Variants of a minibinder against a bacterial TIGR00725 family protein

The binder covered a largely helical surface of a bacterial TIGR00725 family protein. Tyrosine, phenylalanine, leucine and isoleucine side chains made much of this surface hydrophobic. Beside them lay a polar patch containing an arginine, an asparagine, a serine and a glutamate, and the surrounding loops added another tyrosine and a tryptophan.

Target sequence: MHNKIYIGVIGANHCSKQVAKLAYEVGQEIAKTGAILVCGGLGGVMEAACQGAKEQGGTTIGIIPGVKKEEANPYVDFPIVTGLGYARNILVVKNSQAVIALPGKYGTLSEIAFCLNFKIPLISLSNWKIKGMLKAKTPVAAVKLALKKIK

Starting design, a minibinder of 77 residues: MKYTEEMIKNMTDDELLKAVLRFAKKMSEVYLAGGGRDAIRELAFSDPDARVFLFLKLENGEDDEDAEEVLEILLNQ

Predicted complex (target, then binder):
Amino acid sequence: MHNKIYIGVIGANHCSKQVAKLAYEVGQEIAKTGAILVCGGLGGVMEAACQGAKEQGGTTIGIIPGVKKEEANPYVDFPIVTGLGYARNILVVKNSQAVIALPGKYGTLSEIAFCLNFKIPLISLSNWKIKGMLKAKTPVAAVKLALKKIK
Amino acid sequence: MKYTEEMIKNMTDDELLKAVLRFAKKMSEVYLAGGGRDAIRELAFSDPDARVFLFLKLENGEDDEDAEEVLEILLNQ
Repeated sequence: MHNKIYIGVIGANHCSKQVAKLAYEVGQEIAKTGAILVCGGLGGVMEAACQGAKEQGGTTIGIIPGVKKEEANPYVDFPIVTGLGYARNILVVKNSQAVIALPGKYGTLSEIAFCLNFKIPLISLSNWKIKGMLKAKTPVAAVKLALKKIK
Repeated sequence: MKYTEEMIKNMTDDELLKAVLRFAKKMSEVYLAGGGRDAIRELAFSDPDARVFLFLKLENGEDDEDAEEVLEILLNQ
């Protein structure tokens, strides 16, 4: 039975310690709900979120842009190689029932755009003012809102 | 096409968002029609918004040889 909830996490491949802490807490909260964390499987926000999920016994999927599973951060349970390069982010979004965006620069605009295009609920922990994004102030609130928007 | 990295760095937030949204929509349509990496590459060669999309992707610090190759080709046109 494939009725598990999949929550995507997007954010920069390099991030500050403050952003990493938020991502780690988001990962913890996702795992506590029993949902599966889906991400790009690399570093920064993705690694911190996977680490948080694993510390709470959660399951993590990393959808890798390259062709080697070893590119995945050490907290990814299921690395999925694609060889799709920058197109891989379509798969991250399409395999998520809701997506949580961590604070960062404009480098994650493409993933945000895919969420809007596919009408996947997108919850932001940042001050970005993009039409269609839902805002949350804490990791707990973000995950609760994500679950509320999943149909 | 005369877009340079300096021109992209000077775009407003609204201009960047609109360009990325336009290109991402087309990528999504190609994907839904059954296209893969090669089809998306051909789209990128024909769409001026691809430069903005790829530049921002690479600025995010991802090591993506395909994105680097495509952007280099586009910037040398």

Every structure and every effect on binding described here was computed, and none was measured.

At the start, binder helix 2 lay across target L109, A113, F114 and F118 and reached I90 and L91. Binder helix 4 and the following loop met target Y106 and the charged pair R88 and E111, while side chains from several binder helices gathered around target Y86. Each step was made on, and compared with, the working design, meaning the best variant up to that point.

In step 1, L56V in helix 4 left predicted affinity about the same. The leucine had rested against target Y106, and the shorter valine kept that contact while also meeting G107 and L109. Binder F53, meanwhile, lost its packing against target Y86. Either hydrophobic side chain appeared acceptable here, and the starting design was kept.

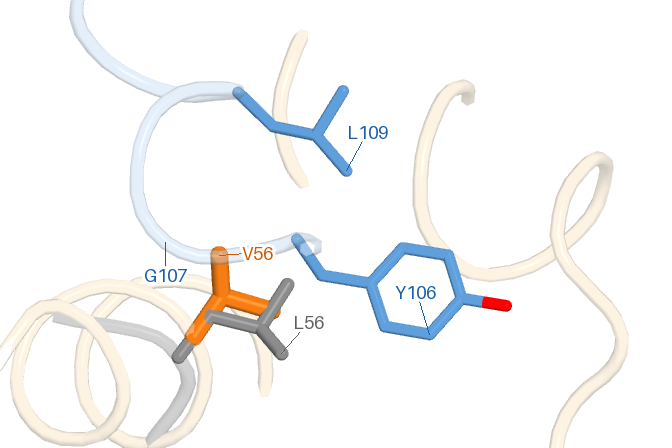
Binder L56V beside target Y106, G107 and L109, with the old side chain in gray, the new one in orange and target residues in blue. Here and below, any dashes link polar atoms that lie close in one sampled model; the description keeps to bonds found in a majority of the models.

Step 2, K57I in helix 4, was computed to be roughly neutral. The lysine had formed a salt bridge with target E111 but also sat near the positive charge of target R88. Isoleucine gave up both interactions and leaned on target Y86. Losing an attraction and a repulsion together may have balanced out, and the change was not retained.

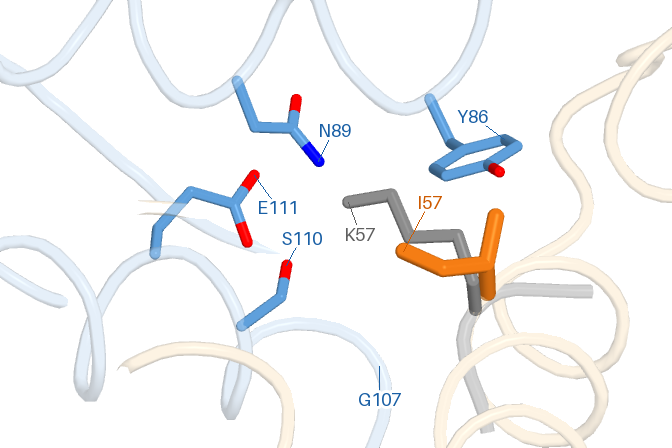
Binder K57I among target Y86, N89, S110 and E111.

Step 3 combined L32Q/D66K and underperformed in silico. L32 in helix 2 had covered target F118, and D66 in helix 5 had lain against target Y86. The variant could not be placed reliably on the target, so its contacts were unknown. A polar amide may have been a poor partner for the phenylalanine, but the charge reversal could also have been responsible.

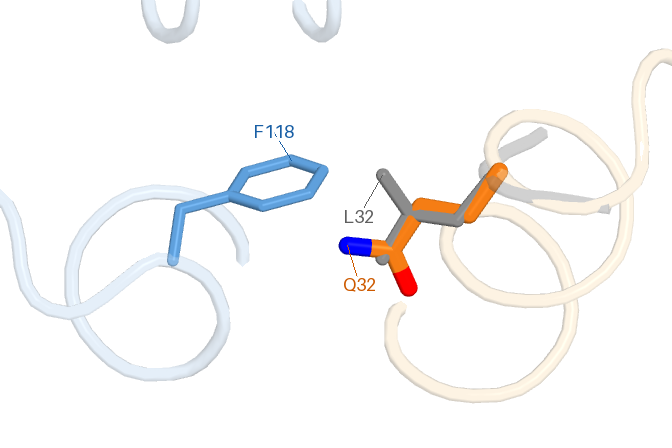
Binder L32Q next to target F118.

With R41E/L54K in step 4, predicted affinity fell. R41 in helix 3 had only grazed target Y86, whereas L54 in helix 4 had packed against its ring. No dependable model of the new complex emerged. Putting a charge into the hydrophobic surroundings of that tyrosine was a plausible cause, although the two changes were not separated.

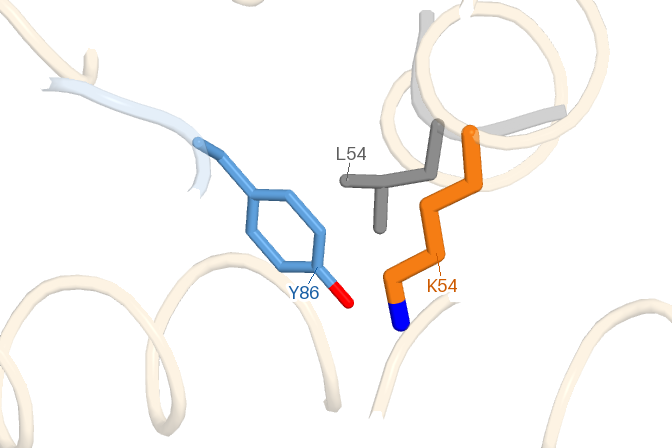
Binder L54K next to target Y86.

V20F/N60Q, in step 5, was predicted to destabilize the complex. V20 in helix 2 had fitted against target L109 and S110, and N60 in helix 4 against target A12 and G107. Both replacements were larger and may have crowded these close approaches, but the variant's position on the target was too uncertain to confirm this.

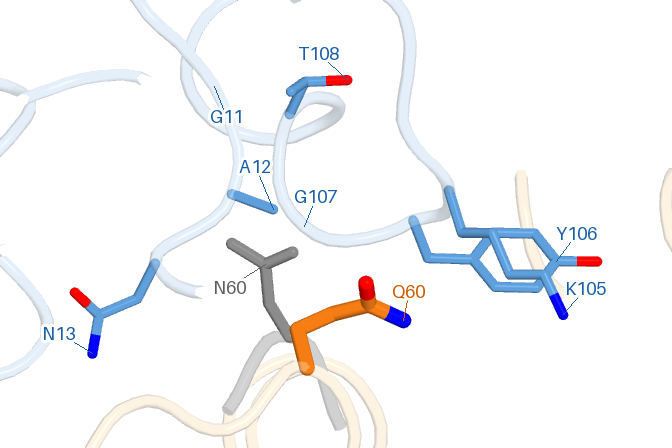
Binder N60Q near target A12, N13, Y106 and G107.

Step 6 introduced I40W/K57N and performed on a par with the working design in silico. I40 in helix 3 had touched target Y86, while the tryptophan reached L84, A87 and I90 instead. The asparagine lay against target Y86 and dropped the lysine's charge interactions with R88 and E111. Packing was rearranged without evident benefit, and the starting design remained in place.

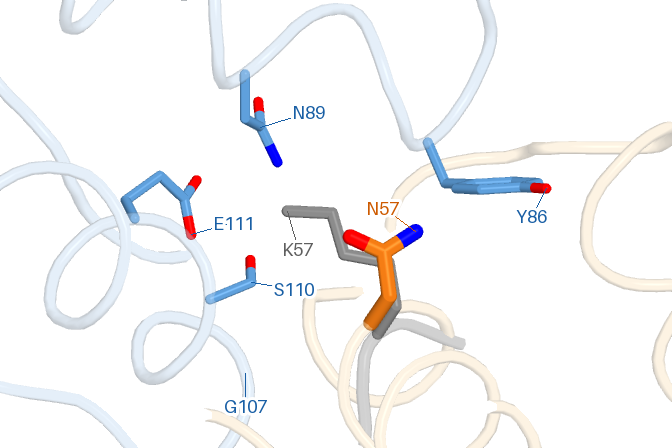
Binder K57N among target Y86, N89, S110 and E111.

In step 7, D13E/L56M made little difference to predicted affinity. D13 in helix 2 had packed against target Y106 and hydrogen-bonded to it, whereas glutamate only brushed Y106 and W128. The methionine kept the contact with target Y106, and its backbone hydrogen-bonded to that of G107. The binder loop lost contacts with target N13, G85 and R88. The contacts did not explain why these losses cost so little, and neither change was kept.

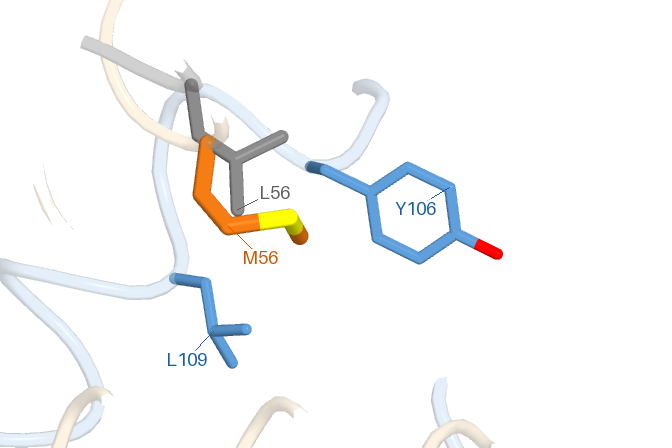
Binder L56M beside target Y106 and L109.

Step 8, D13I, outperformed the working design by a wide margin in silico. Isoleucine gave up the aspartate's hydrogen bond and settled among target Y106, L109 and W128. Further along helix 2, binder L16, V20 and L21 gained contacts with target L109, A113 and L116, respectively. This aromatic and aliphatic patch probably suited a hydrophobic side chain better than a carboxylate, which is costly to remove from water. The gain came despite the loss of the salt bridge between binder K57 and target E111. D13I was carried forward.

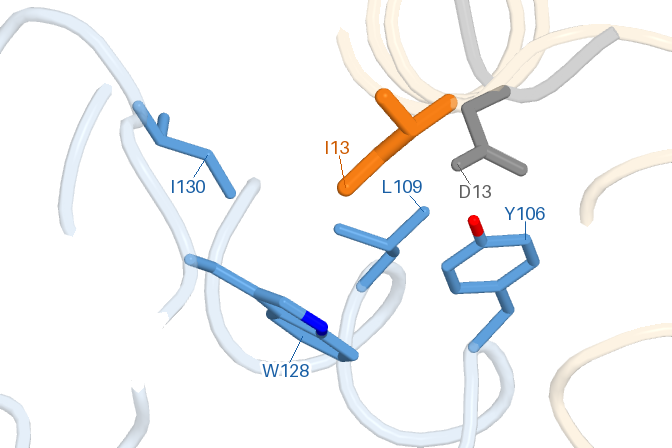
Binder D13I among target Y106, L109, W128 and I130.

The pair D38A/L56V in step 9 was computed to be unfavorable. Position 38 in helix 3 had no consistent target contact before or after. L56 had by now been touching target Y106 and L109, and the valine shifted to G107 and L109. Binder I13 and V20 both lost target L109, although K57 regained its salt bridge. Looser seating of helix 2 may have accounted for the result, and the pair was dropped.

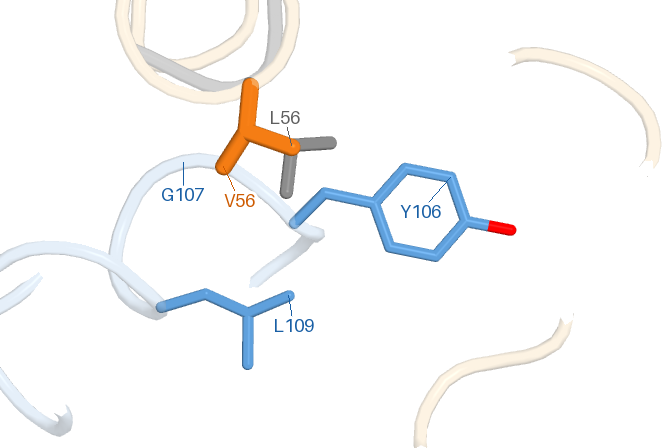
Binder L56V with target Y106, G107 and L109.

For R37Y/L56Q, in step 10, predicted affinity fell sharply. The tyrosine in helix 3 packed against target L84, which the arginine had hardly reached. The glutamine stayed on target Y106 but lost L109, and the helix 2 contacts gained by binder L16, V20 and L21 in step 8 disappeared. A polar amide beside the hydrophobic patch may have disturbed that packing, though the tyrosine could not be ruled out.

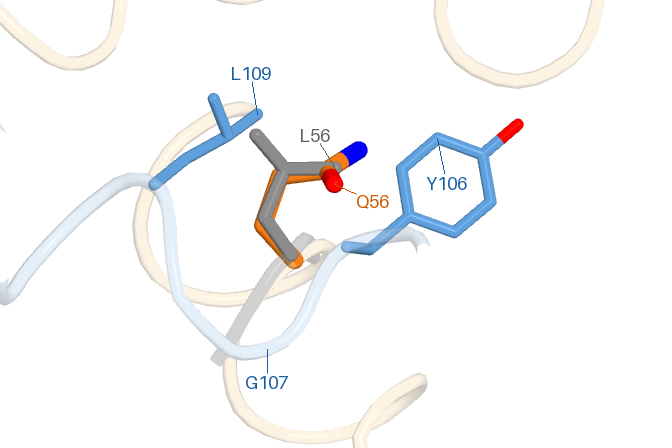
Binder L56Q with target Y106, G107 and L109.

Step 11, A19P/L56V, was predicted to stabilize the complex. Neither alanine nor proline at position 19 in helix 2 made steady contact with the target. The valine kept target Y106 and lost L109, and binder V20, I40 and F53 each lost some packing, so the contacts did not explain the gain. Proline usually strains or bends a helix and might have altered how helix 2 sat, but it was never tested alone. Both changes entered the working design.

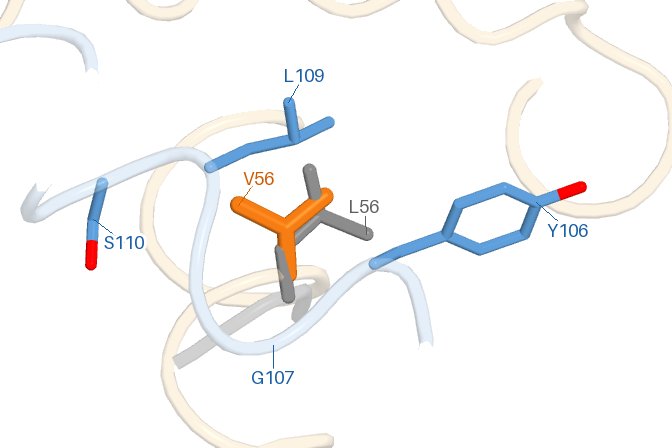
Binder L56V near target Y106, G107, L109 and S110.

In step 12, D38A/K57Q was computed to be favorable. Position 38 again stayed clear of the target. The lysine had been resting against target Y86, and glutamine preserved that contact while adding hydrogen bonds to target N89 and S110. Binder R37, F53 and E59 also picked up packing against target L84, Y86 and Y106, respectively. A neutral amide plausibly suited this polar patch because it could hydrogen-bond without bringing a positive charge near target R88, although D38A may have contributed. Both changes were carried forward.

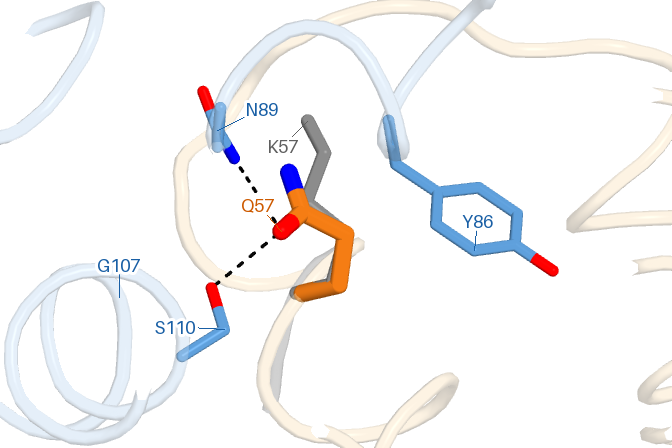
Binder K57Q among target Y86, N89, G107 and S110.

R37K, in step 13, left predicted affinity essentially level. The arginine had lain against target L84, while lysine only skimmed G83 and L84. In the binder loop, G61 gained a backbone hydrogen bond to target H14. The arginine's packing seemed dispensable, and the working design stayed as it was.

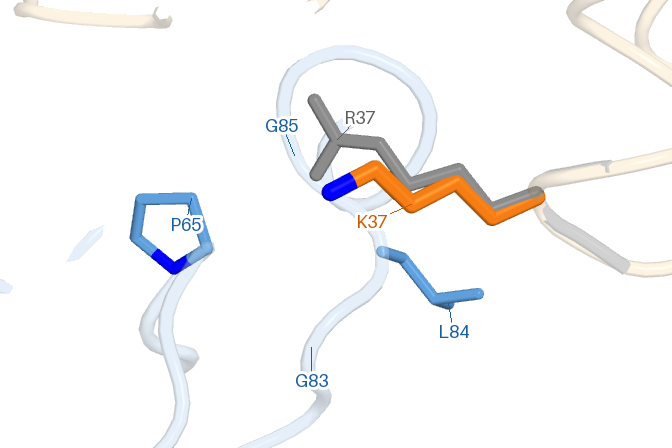
Binder R37K near target P65, G83, L84 and G85.

Step 14 made F53K/E62D and badly underperformed in silico. F53 in helix 4 had filled the space among target Y86, S110 and F114, whereas lysine made only glancing contact with the first two. In the loop, aspartate kept the salt bridge to target R88 and hydrogen-bonded to N89, but it lost packing against N13 and L42 and approached the negative charge of E111. Binder L21 also lost target L116 and N117. Both the missing aromatic ring and the repositioned carboxylate could have been costly.

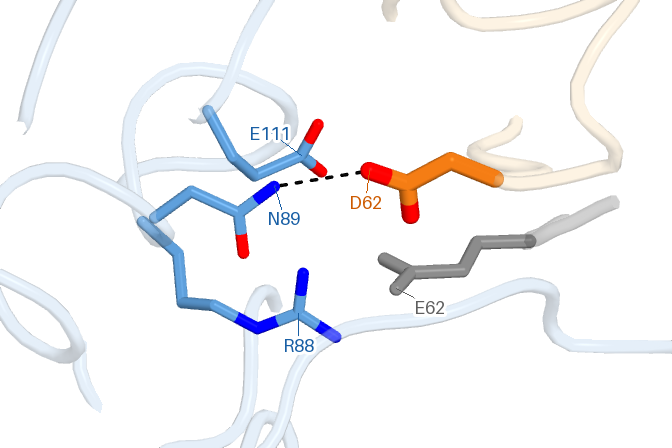
Binder E62D near target R88, N89 and E111, with the old binder laid onto the new pose.

I40L/F53W, in step 15, was predicted to destabilize the complex strongly. Leucine scarcely reached target Y86, against which the isoleucine had packed. Tryptophan touched the same target residues as phenylalanine, Y86, S110 and F114, yet binder L16 lost target L109 and binder L21 lost its backbone hydrogen bond to target N117. The larger ring may have shifted helix 2, or the leucine may have loosened the enclosure of the tyrosine. New contacts elsewhere did not compensate.

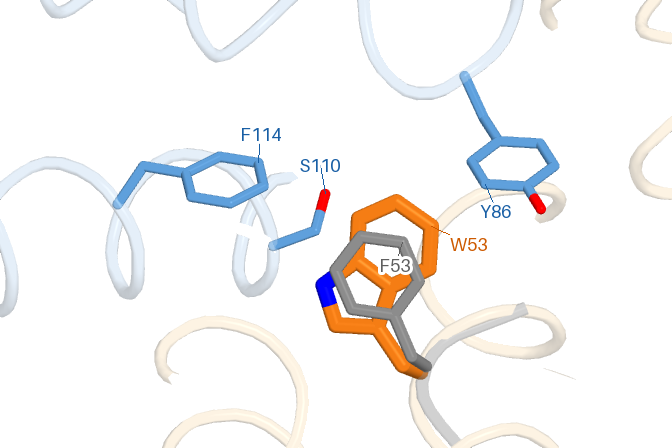
Binder F53W among target Y86, S110 and F114.

Step 16, R37T/E59Q, was computed to be neither favorable nor unfavorable. Threonine maintained the arginine's contact with target L84. In helix 4, the glutamate had rested on target Y106, while glutamine only brushed G107. Neither charge appeared essential, and the pair was not adopted.

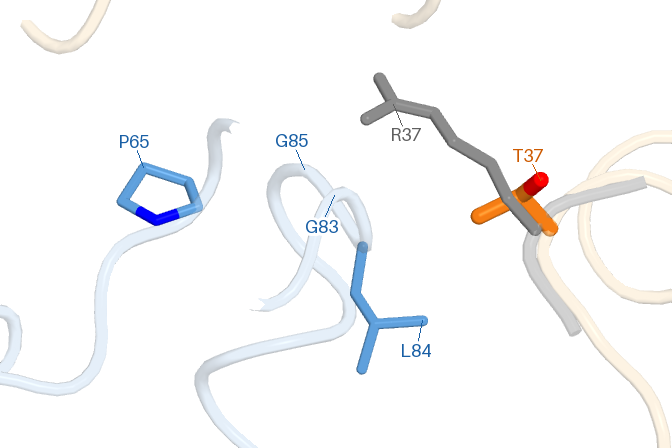
Binder R37T near target P65, G83, L84 and G85.

When E62D was made alone in step 17, predicted affinity fell. Aspartate retained the salt bridge to target R88 and the contact with L42 but no longer reached N13. Binder R37 and E59 also lost their packing against target L84 and Y106. Since the charge was unchanged, glutamate's extra length was probably what mattered. The loss was smaller than in step 14, suggesting that F53K had added its own penalty there.

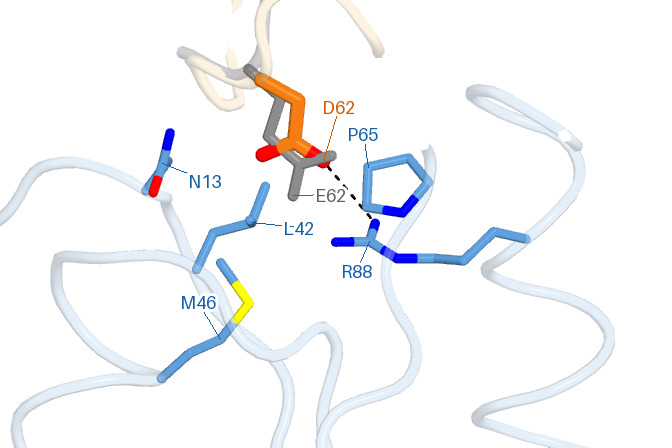
Binder E62D among target N13, L42, M46 and R88.

The best design overall was the one from step 12, carrying D13I/A19P/D38A/L56V/K57Q. It far outperformed the starting design in silico, and its interface was predicted with confidence.

Final sequence: MKYTEEMIKNMTIDELLKPVLRFAKKMSEVYLAGGGRAAIRELAFSDPDARVFLFVQLENGEDDEDAEEVLEILLNQ

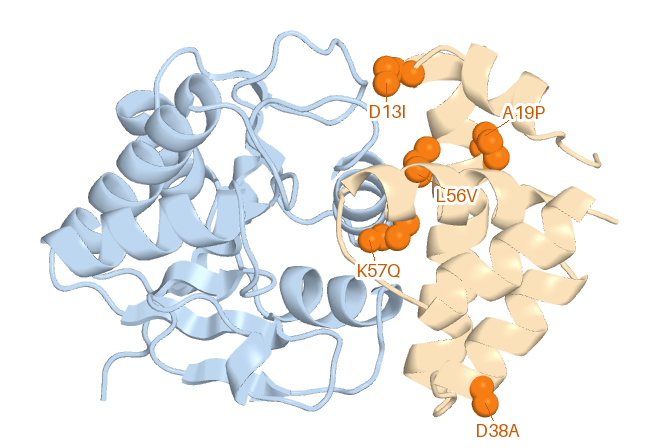
The whole final complex, with the target in pale blue, the binder in pale orange and the side chains that differ from the start as orange spheres.

Against this target, the predictions favored a continuous hydrophobic face on binder helix 2. The clearest preference was for isoleucine over an acidic residue at position 13, facing target Y106 and W128. Binder L16, L17 and V20 covered target L109, while L21, A24, M27, Y31 and L32 extended the face across target A113, F114, I90 and F118. Around target Y86, the favored arrangement kept binder I40, F53 and L54, with the phenylalanine also reaching target F114.

At the polar patch, the predictions favored a glutamate at binder position 62, long enough to pair with target R88 while touching N13. The best design also had glutamine at 57, hydrogen-bonded to target N89 and S110, and hydrophobic valine at 56 against target Y106, though these gained only in combination with D38A and A19P, respectively. Binder position 37 tolerated lysine or threonine. The predictions argued against shortening E62 and, less certainly because the changes came in pairs, against lysine at binder positions 53 or 54, glutamine at 32 or 56, and extra bulk at 20, 53 or 60.